# Side-chain replacements in a minibinder against DNA polymerase III subunit chi

Target, the chi subunit from Malikia: MSLQPEVAFHFNVPDPLRYLLRLLRKVRQAGMSALVCVPPDLAHELDQALWTFAPEDFMAHARWDADDAVRAHSPILIADQAVAWPGAEVLVNVLPLPELPPAYAGYRKVVEIVGLDQPGRDAARLRWRAYTAQGHGIKRHDAAAAA

Starting binder, 94 residues: QDKKLERRFDKGFKSLERTVLEAVEKEGGSGESLAELLKKFAKYFLKDFEHFIEQQILQQGFSEKKQEKLLKKYMKLAKKRLAAFVKRIAKELQ

Predicted starting complex, target first:
Amino acid sequence: MSLQPEVAFHFNVPDPLRYLLRLLRKVRQAGMSALVCVPPDLAHELDQALWTFAPEDFMAHARWDADDAVRAHSPILIADQAVAWPGAEVLVNVLPLPELPPAYAGYRKVVEIVGLDQPGRDAARLRWRAYTAQGHGIKRHDAAAAA
Amino acid sequence: QDKKLERRFDKGFKSLERTVLEAVEKEGGSGESLAELLKKFAKYFLKDFEHFIEQQILQQGFSEKKQEKLLKKYMKLAKKRLAAFVKRIAKELQ
């Protein structure tokens, strides 16, 4: 609550689904919970893939629209709209919205994932500027340079 | 094969245990006893674990009859191991 989040942008991501799966595995290996905000089609794909992509890692997760008890206990929640999850440690945002994620300052880490599409890049540029205006130092990760 | 599935079960079960412990730690001010919280989250996450194991079985390409038999086998084992885990942890932390 008193600490500002670490803000990181991962840009030039060609395959957001694969990138999210790897990221969430690392988040869970660190014992952290995550809210993942993604477009509806990607939310469905992510939900299904989390059961199978790492066959030796049980990764409990649920959709944001699940019952309150499920939401309260799951270590990963997947939302297809901009929502807040008080008490989660990590926010992972893929939504191509120009506004900052709601209540973003309450997380330990905010991870912005930016694909190759121009509308998503344009919206991300606005969020970057807004984070900077709020005084955040932003860590940059170029997914294309890692390929 | 059955040995690959057994390895996935064993490692996935370790992840299940850690997940239960994490949830208990986060819930620690609820007024429930440690044993009650462990049982609550064990029961809750066992449902997710069943889906995880079912997906691992489906990937092996067995017949539907064998899939059902294996799921029943592993879930019986998971329930037994999880009950033992809950009892052991409740003793160690009280």

The site comprised a target helix bearing W51 and T52, the loop from P55 to A62, and a patch around V70 and H73, with R28 to one side. Binder helices 1 and 2 lay against it. No assay was performed; all structures and effects on binding were computed. Each round modified the best design so far, called the working design.

## 1. L16R and E22D

L16R with E22D likely gave a far poorer binder than the starting design. In helix 1, L16 had rested on target F58, and E22 had formed a salt bridge with target R28. The variant could not be placed reliably. A charge beside the aromatic ring or a shortened acid might have been responsible.

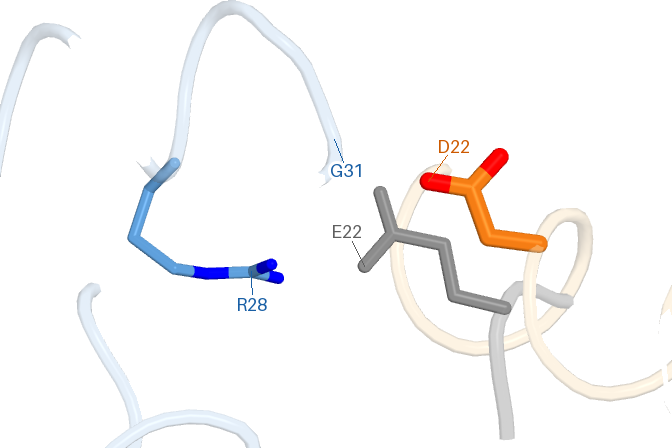
E22D overlaid on the earlier pose near target R28 and G31, with the old side chain gray, the new one orange and target residues blue. Dashes in these pictures mark polar contacts in a single prediction; some don't hold up in repeat predictions, and the text doesn't count them.

## 2. F41A and Q55A

F41A with Q55A was expected to strengthen binding. In helix 2, A41 only grazed target H73, where F41 had packed, and A55 kept target W51 but released T52. Binder Y44 and H51 lost hydrogen bonds, while binder S15 bonded to the backbone of target F58 and binder T19 reached its ring. Less bulk may have let helix 1 settle closer. Both replacements entered the working design.

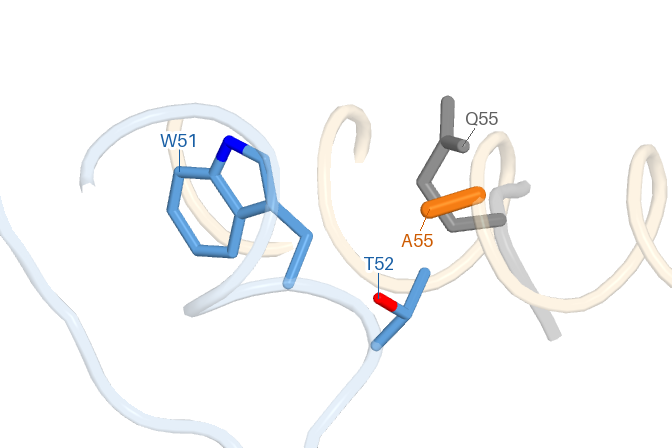
Q55A beside target W51 and T52.

## 3. Y44K and A55E

In this binder, Y44K with A55E sharply reduced predicted binding. Y44 had covered target V70 and H73, and A55 had touched target W51. No dependable pose emerged. Both replacements put charge against largely nonpolar surfaces, but their effects could not be separated.

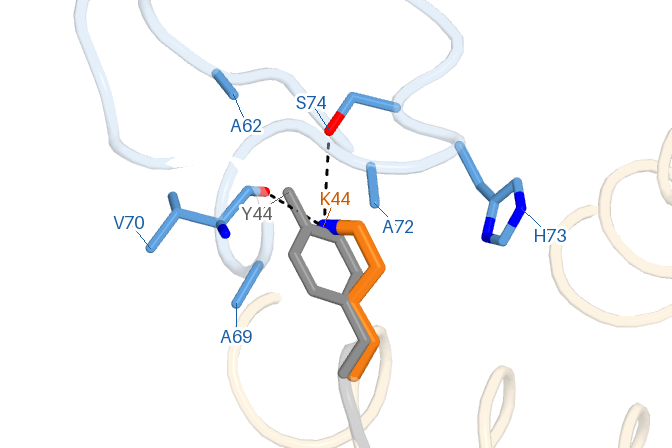
Y44K among target A62, A69, V70, A72, H73 and S74.

## 4. S15M and D48M

Versus the working design, S15M with D48M was predicted to bind far worse. M15 still touched target F58 but lacked the serine's hydrogen bonds to target D57 and the F58 backbone, and binder T19 lost F58. In helix 2, M48 exchanged target W51 for A60 and S74. Larger side chains may have crowded the loop.

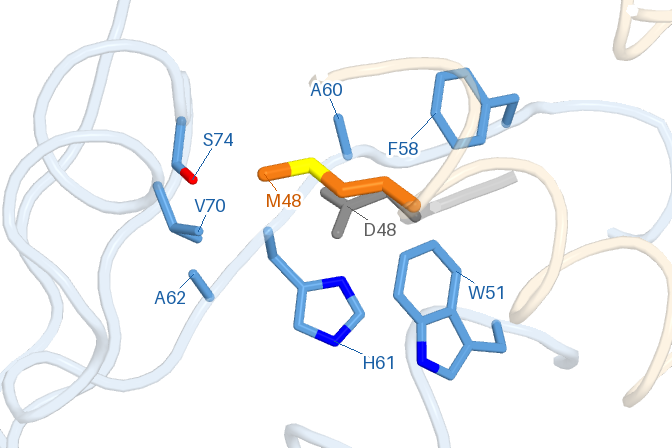
D48M with target W51, F58, A60 and S74.

## 5. D48Q and Q59L

The modelled affinity of the D48Q and Q59L variant was lower than that of the working design. Q48 retained target W51 and F58, and L59, further along helix 2, retained target T52. Binder Y44 regained a hydrogen bond to target S74, while binder R7 stopped packing on target E56. These shifts did not clearly explain the decline.

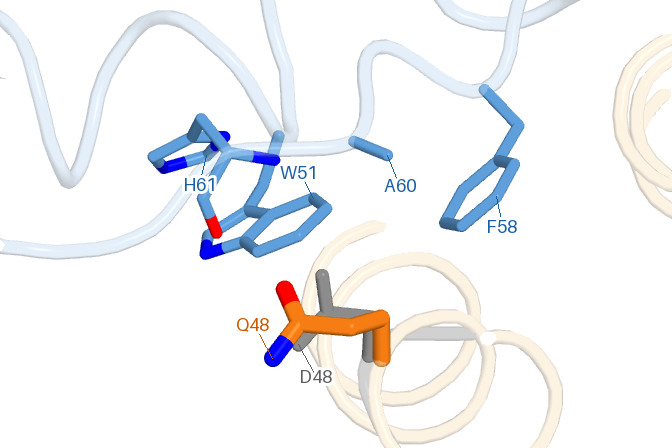
D48Q near target W51, F58, A60 and H61.

## 6. A41Q and Y44T

A41Q with Y44T likely made a much poorer binder than the working design. Q41 and binder E27 gained hydrogen bonds to target H73, but T44 kept only target V70. Binder S15, T19 and A55 lost contacts with target D57, F58 and W51, respectively. The new polar bonds apparently could not offset this wider loosening.

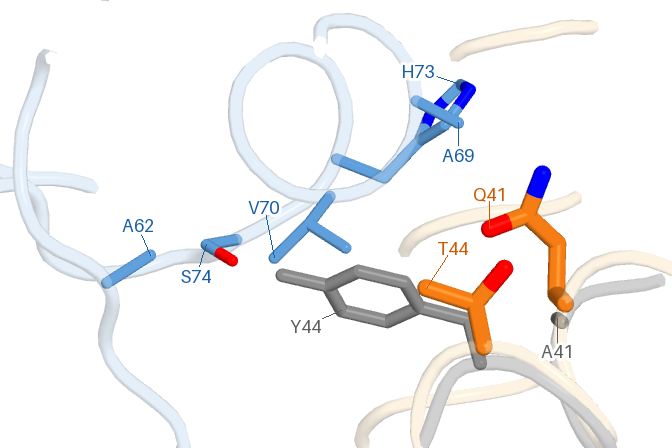
Y44T and A41Q near target A69, V70, H73 and S74.

## 7. G12K and Q56N

G12K with Q56N was expected to weaken binding greatly, and the variant had no convincing pose. G12, in helix 1, had skimmed target E56 and F58, so lysine may have lacked room. Q56, in helix 2, had hydrogen-bonded to the backbone of target W51 and touched P55; asparagine offered the same amide with less reach.

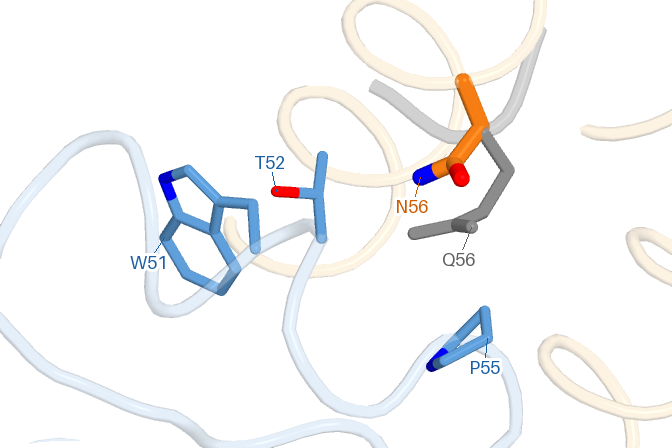
Q56N overlaid on the earlier pose near target W51, T52 and P55.

## 8. H51T and A55M

H51T with A55M did not appreciably alter predicted binding. In helix 2, T51 packed against target W51 as histidine had, and M55 extended to target T52 as well as W51. This edge seemed tolerant of different uncharged side chains, but the working design was retained.

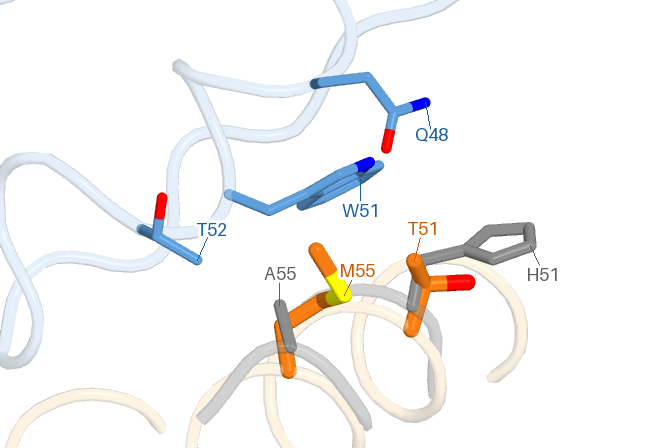
A55M and H51T beside target Q48, W51 and T52.

## 9. E22Q and Q56I

Against the working design, E22Q with Q56I bound far worse in the model. Q22 reduced the salt bridge with target R28 to a neutral hydrogen bond. I56, unable to donate a side-chain hydrogen bond, lost the backbone of target W51 and scarcely reached T52. Binder R7 and S15 also lost contacts with target E56 and D57, suggesting a disturbance along the loop.

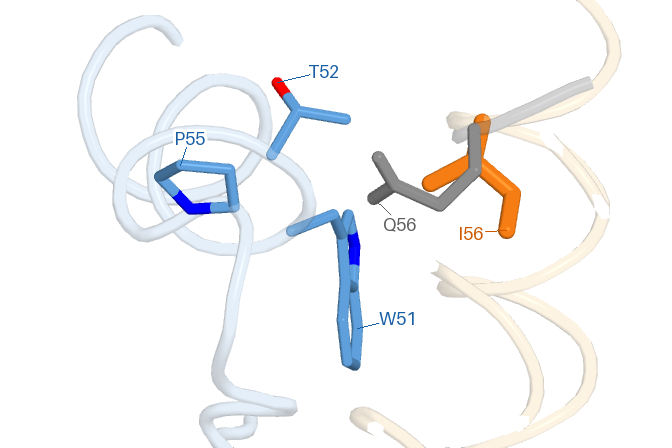
Q56I near target W51, T52 and P55.

## 10. R8I and F52Y

The R8I and F52Y variant had a higher predicted affinity than the working design. In helix 1, I8 kept the contact with target P55, offering a nonpolar partner for the proline ring. In helix 2, Y52 stayed against target W51 and F58, trading packing on P55 and D57 for a hydrogen bond to the P55 backbone. Binder Q56 also reached target T52. Either replacement could have helped, and both were carried forward.

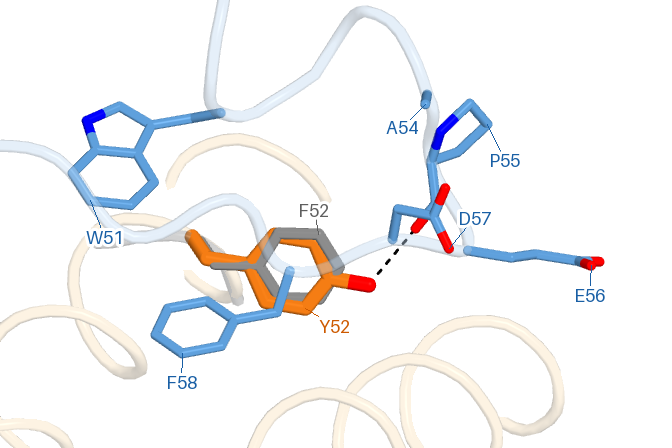
F52Y with target W51 and the stretch from A54 to F58.

## 11. Y44V and Q56N

Y44V with Q56N was likely on par with the working design and was not adopted. V44 held target V70 and H73 but lost A69, while binder E27 bonded to H73. N56 preserved the hydrogen bond to the backbone of target W51 without packing on T52 or P55. Its tolerance here pointed toward G12K in round 7, although the backgrounds differed.

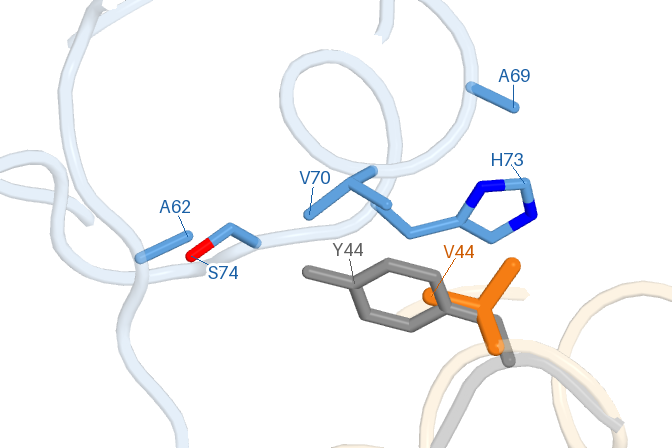
Y44V near target A62, A69, V70, H73 and S74.

## 12. Y44I and D48Q

Y44I with D48Q was expected to leave binding essentially unchanged. I44 covered target A69, V70 and H73 as tyrosine had, suggesting that an aromatic ring was dispensable. Q48 added hydrogen bonds to target S74 and the H61 backbone, and binder E27 and K40 reached target H73. The additions brought no evident benefit, and the working design stood.

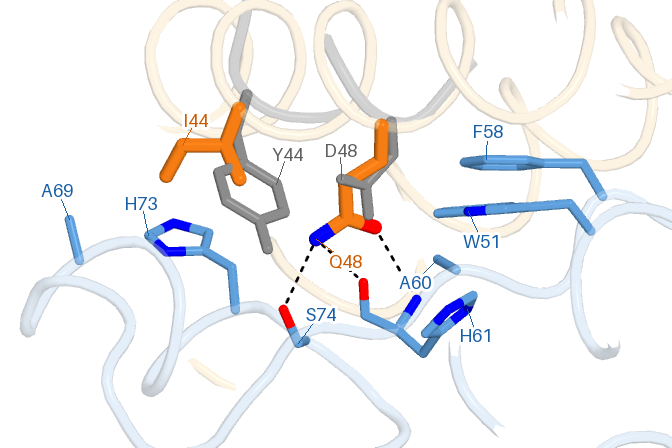
D48Q and Y44I with target W51, F58, H61, A69, H73 and S74.

## 13. E22S and D48V

In this binder, E22S with D48V had little effect on predicted binding, and neither was kept. S22 gave up the salt bridge to target R28, while V48 added target A60 to W51 and F58. Binder K26 bonded to the backbone of target G31, and binder Y44 touched target S74. Unless these gains masked its loss, the bridge mattered little, making positions 16 and 56 the likelier causes in rounds 1 and 9.

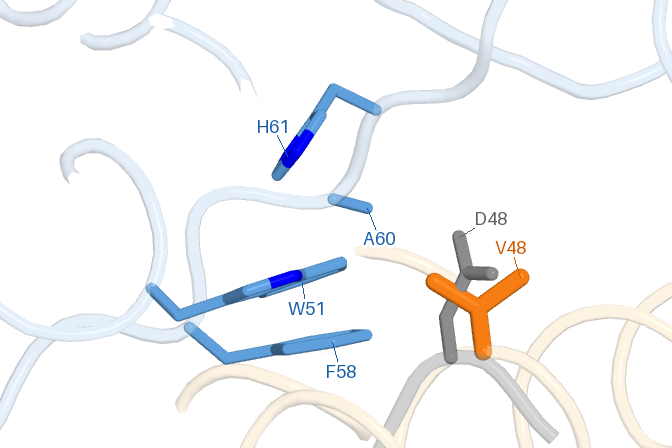
D48V near target W51, F58, A60 and H61.

## 14. K26H and D48E

K26H with D48E was computed to bind about as well as the working design, which remained in place. Position 26, in helix 1, stayed peripheral, brushing target G31 instead of S33 and E89. The longer acid E48 retained target W51 and F58, and binder F45 gained F58. The tolerance at position 48 cast suspicion on S15M in round 4, though M48 was never tested separately.

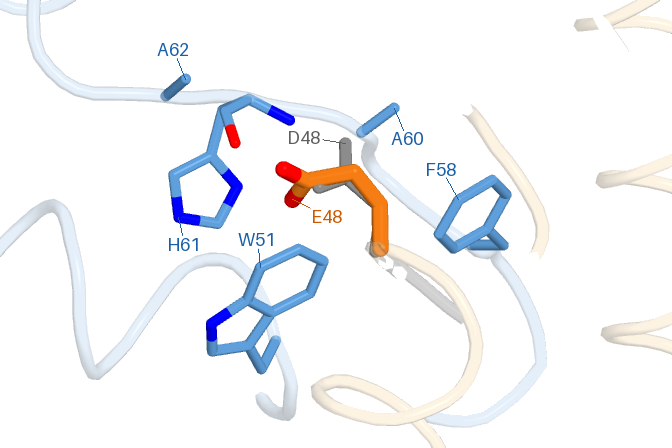
D48E near target W51, F58, A60, H61 and A62.

## 15. L16G and A55K

The modelled affinity of the L16G and A55K variant fell below that of the working design. K55 hydrogen-bonded to target Q48 and packed on target W51 and T52, but G16 largely relinquished target F58, as did binder S15 and T19. Binder F45 shifted from target A60 to F58, and binder R18 and A23 gained outlying contacts. Uncovering F58, with a helix-destabilizing glycine, plausibly outweighed the gains.

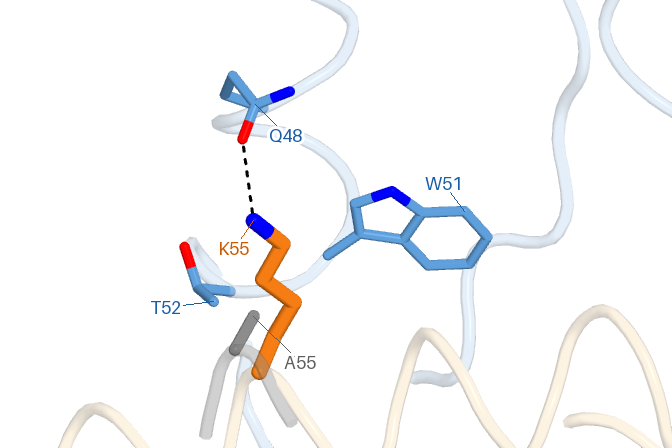
A55K beside target Q48, W51 and T52.

## 16. A41V and D48Q

A41V with D48Q likely matched the working design and was not retained. V41 remained marginal to target H73, and Q48 kept target W51 and F58. Binder E27, Y44 and F45 gained contacts with target H73, S74 and F58, respectively, to no clear advantage. Another neutral result with Q48 suggested that Q59L had been the liability in round 5.

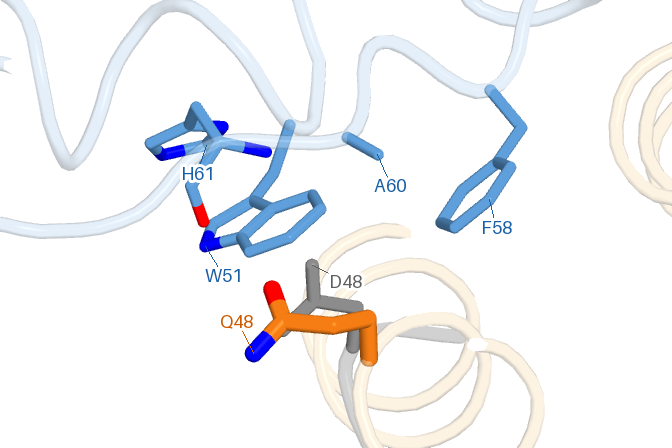
D48Q with target W51, F58, A60 and H61.

## 17. I8M and Y52F

I8M with Y52F was expected to weaken binding. M8 still touched target P55. F52 recovered packing on target P55 and D57 but lost the backbone hydrogen bond, and binder Q56 released target T52. This mirrored round 10 and supported a role for the tyrosine hydroxyl, although position 8 changed both times.

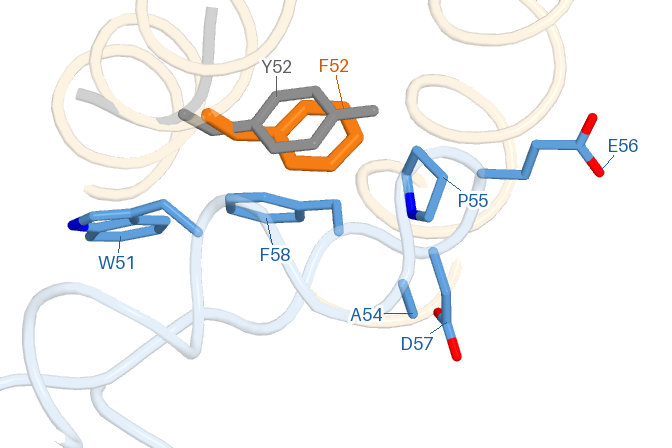
Y52F with target W51 and the stretch from A54 to F58.

## What the predictions favor

The best design came from round 10 and carried R8I, F41A, F52Y and Q55A. Its interface was modelled with confidence, and it was predicted to bind far better than the starting design.

Final sequence: QDKKLERIFDKGFKSLERTVLEAVEKEGGSGESLAELLKKAAKYFLKDFEHYIEAQILQQGFSEKKQEKLLKKYMKLAKKRLAAFVKRIAKELQ

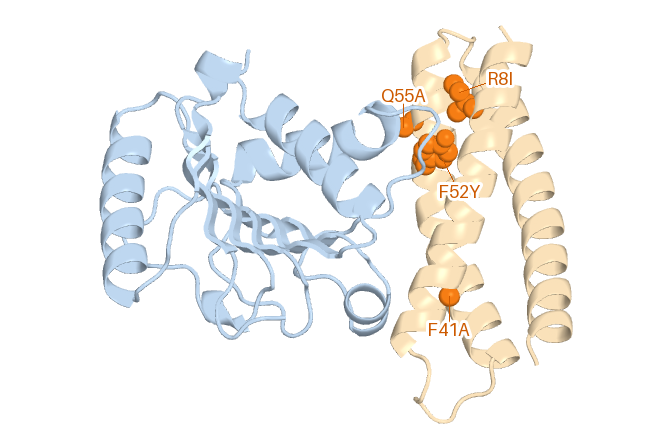
The final complex, with the target pale blue, the binder pale orange and side chains differing from the start as orange spheres.

The predictions favored enclosing target F58 and W51 while hydrogen-bonding to the nearby backbone. In the binder, this meant a small polar S15, a hydrophobic L16, a tyrosine at 52 and an amide at 56, supported by T19, F45 and F49. Binder I8 and Q59 met target P55 and T52, and binder position 44 suited a hydrophobic side chain against target V70 and H73. Alanine sufficed at binder positions 41 and 55, while 22, 26, 48 and 51 accepted some variation.

Because replacements came in pairs, individual liabilities remained inferences. The predictions argued against bulk at binder positions 12 and 15, arginine or glycine at 16, lysine or threonine at 44, and loss of the hydrogen-bond donors at 52 and 56. Extra peripheral contacts did not compensate for loosening the hold on the target's F58 loop.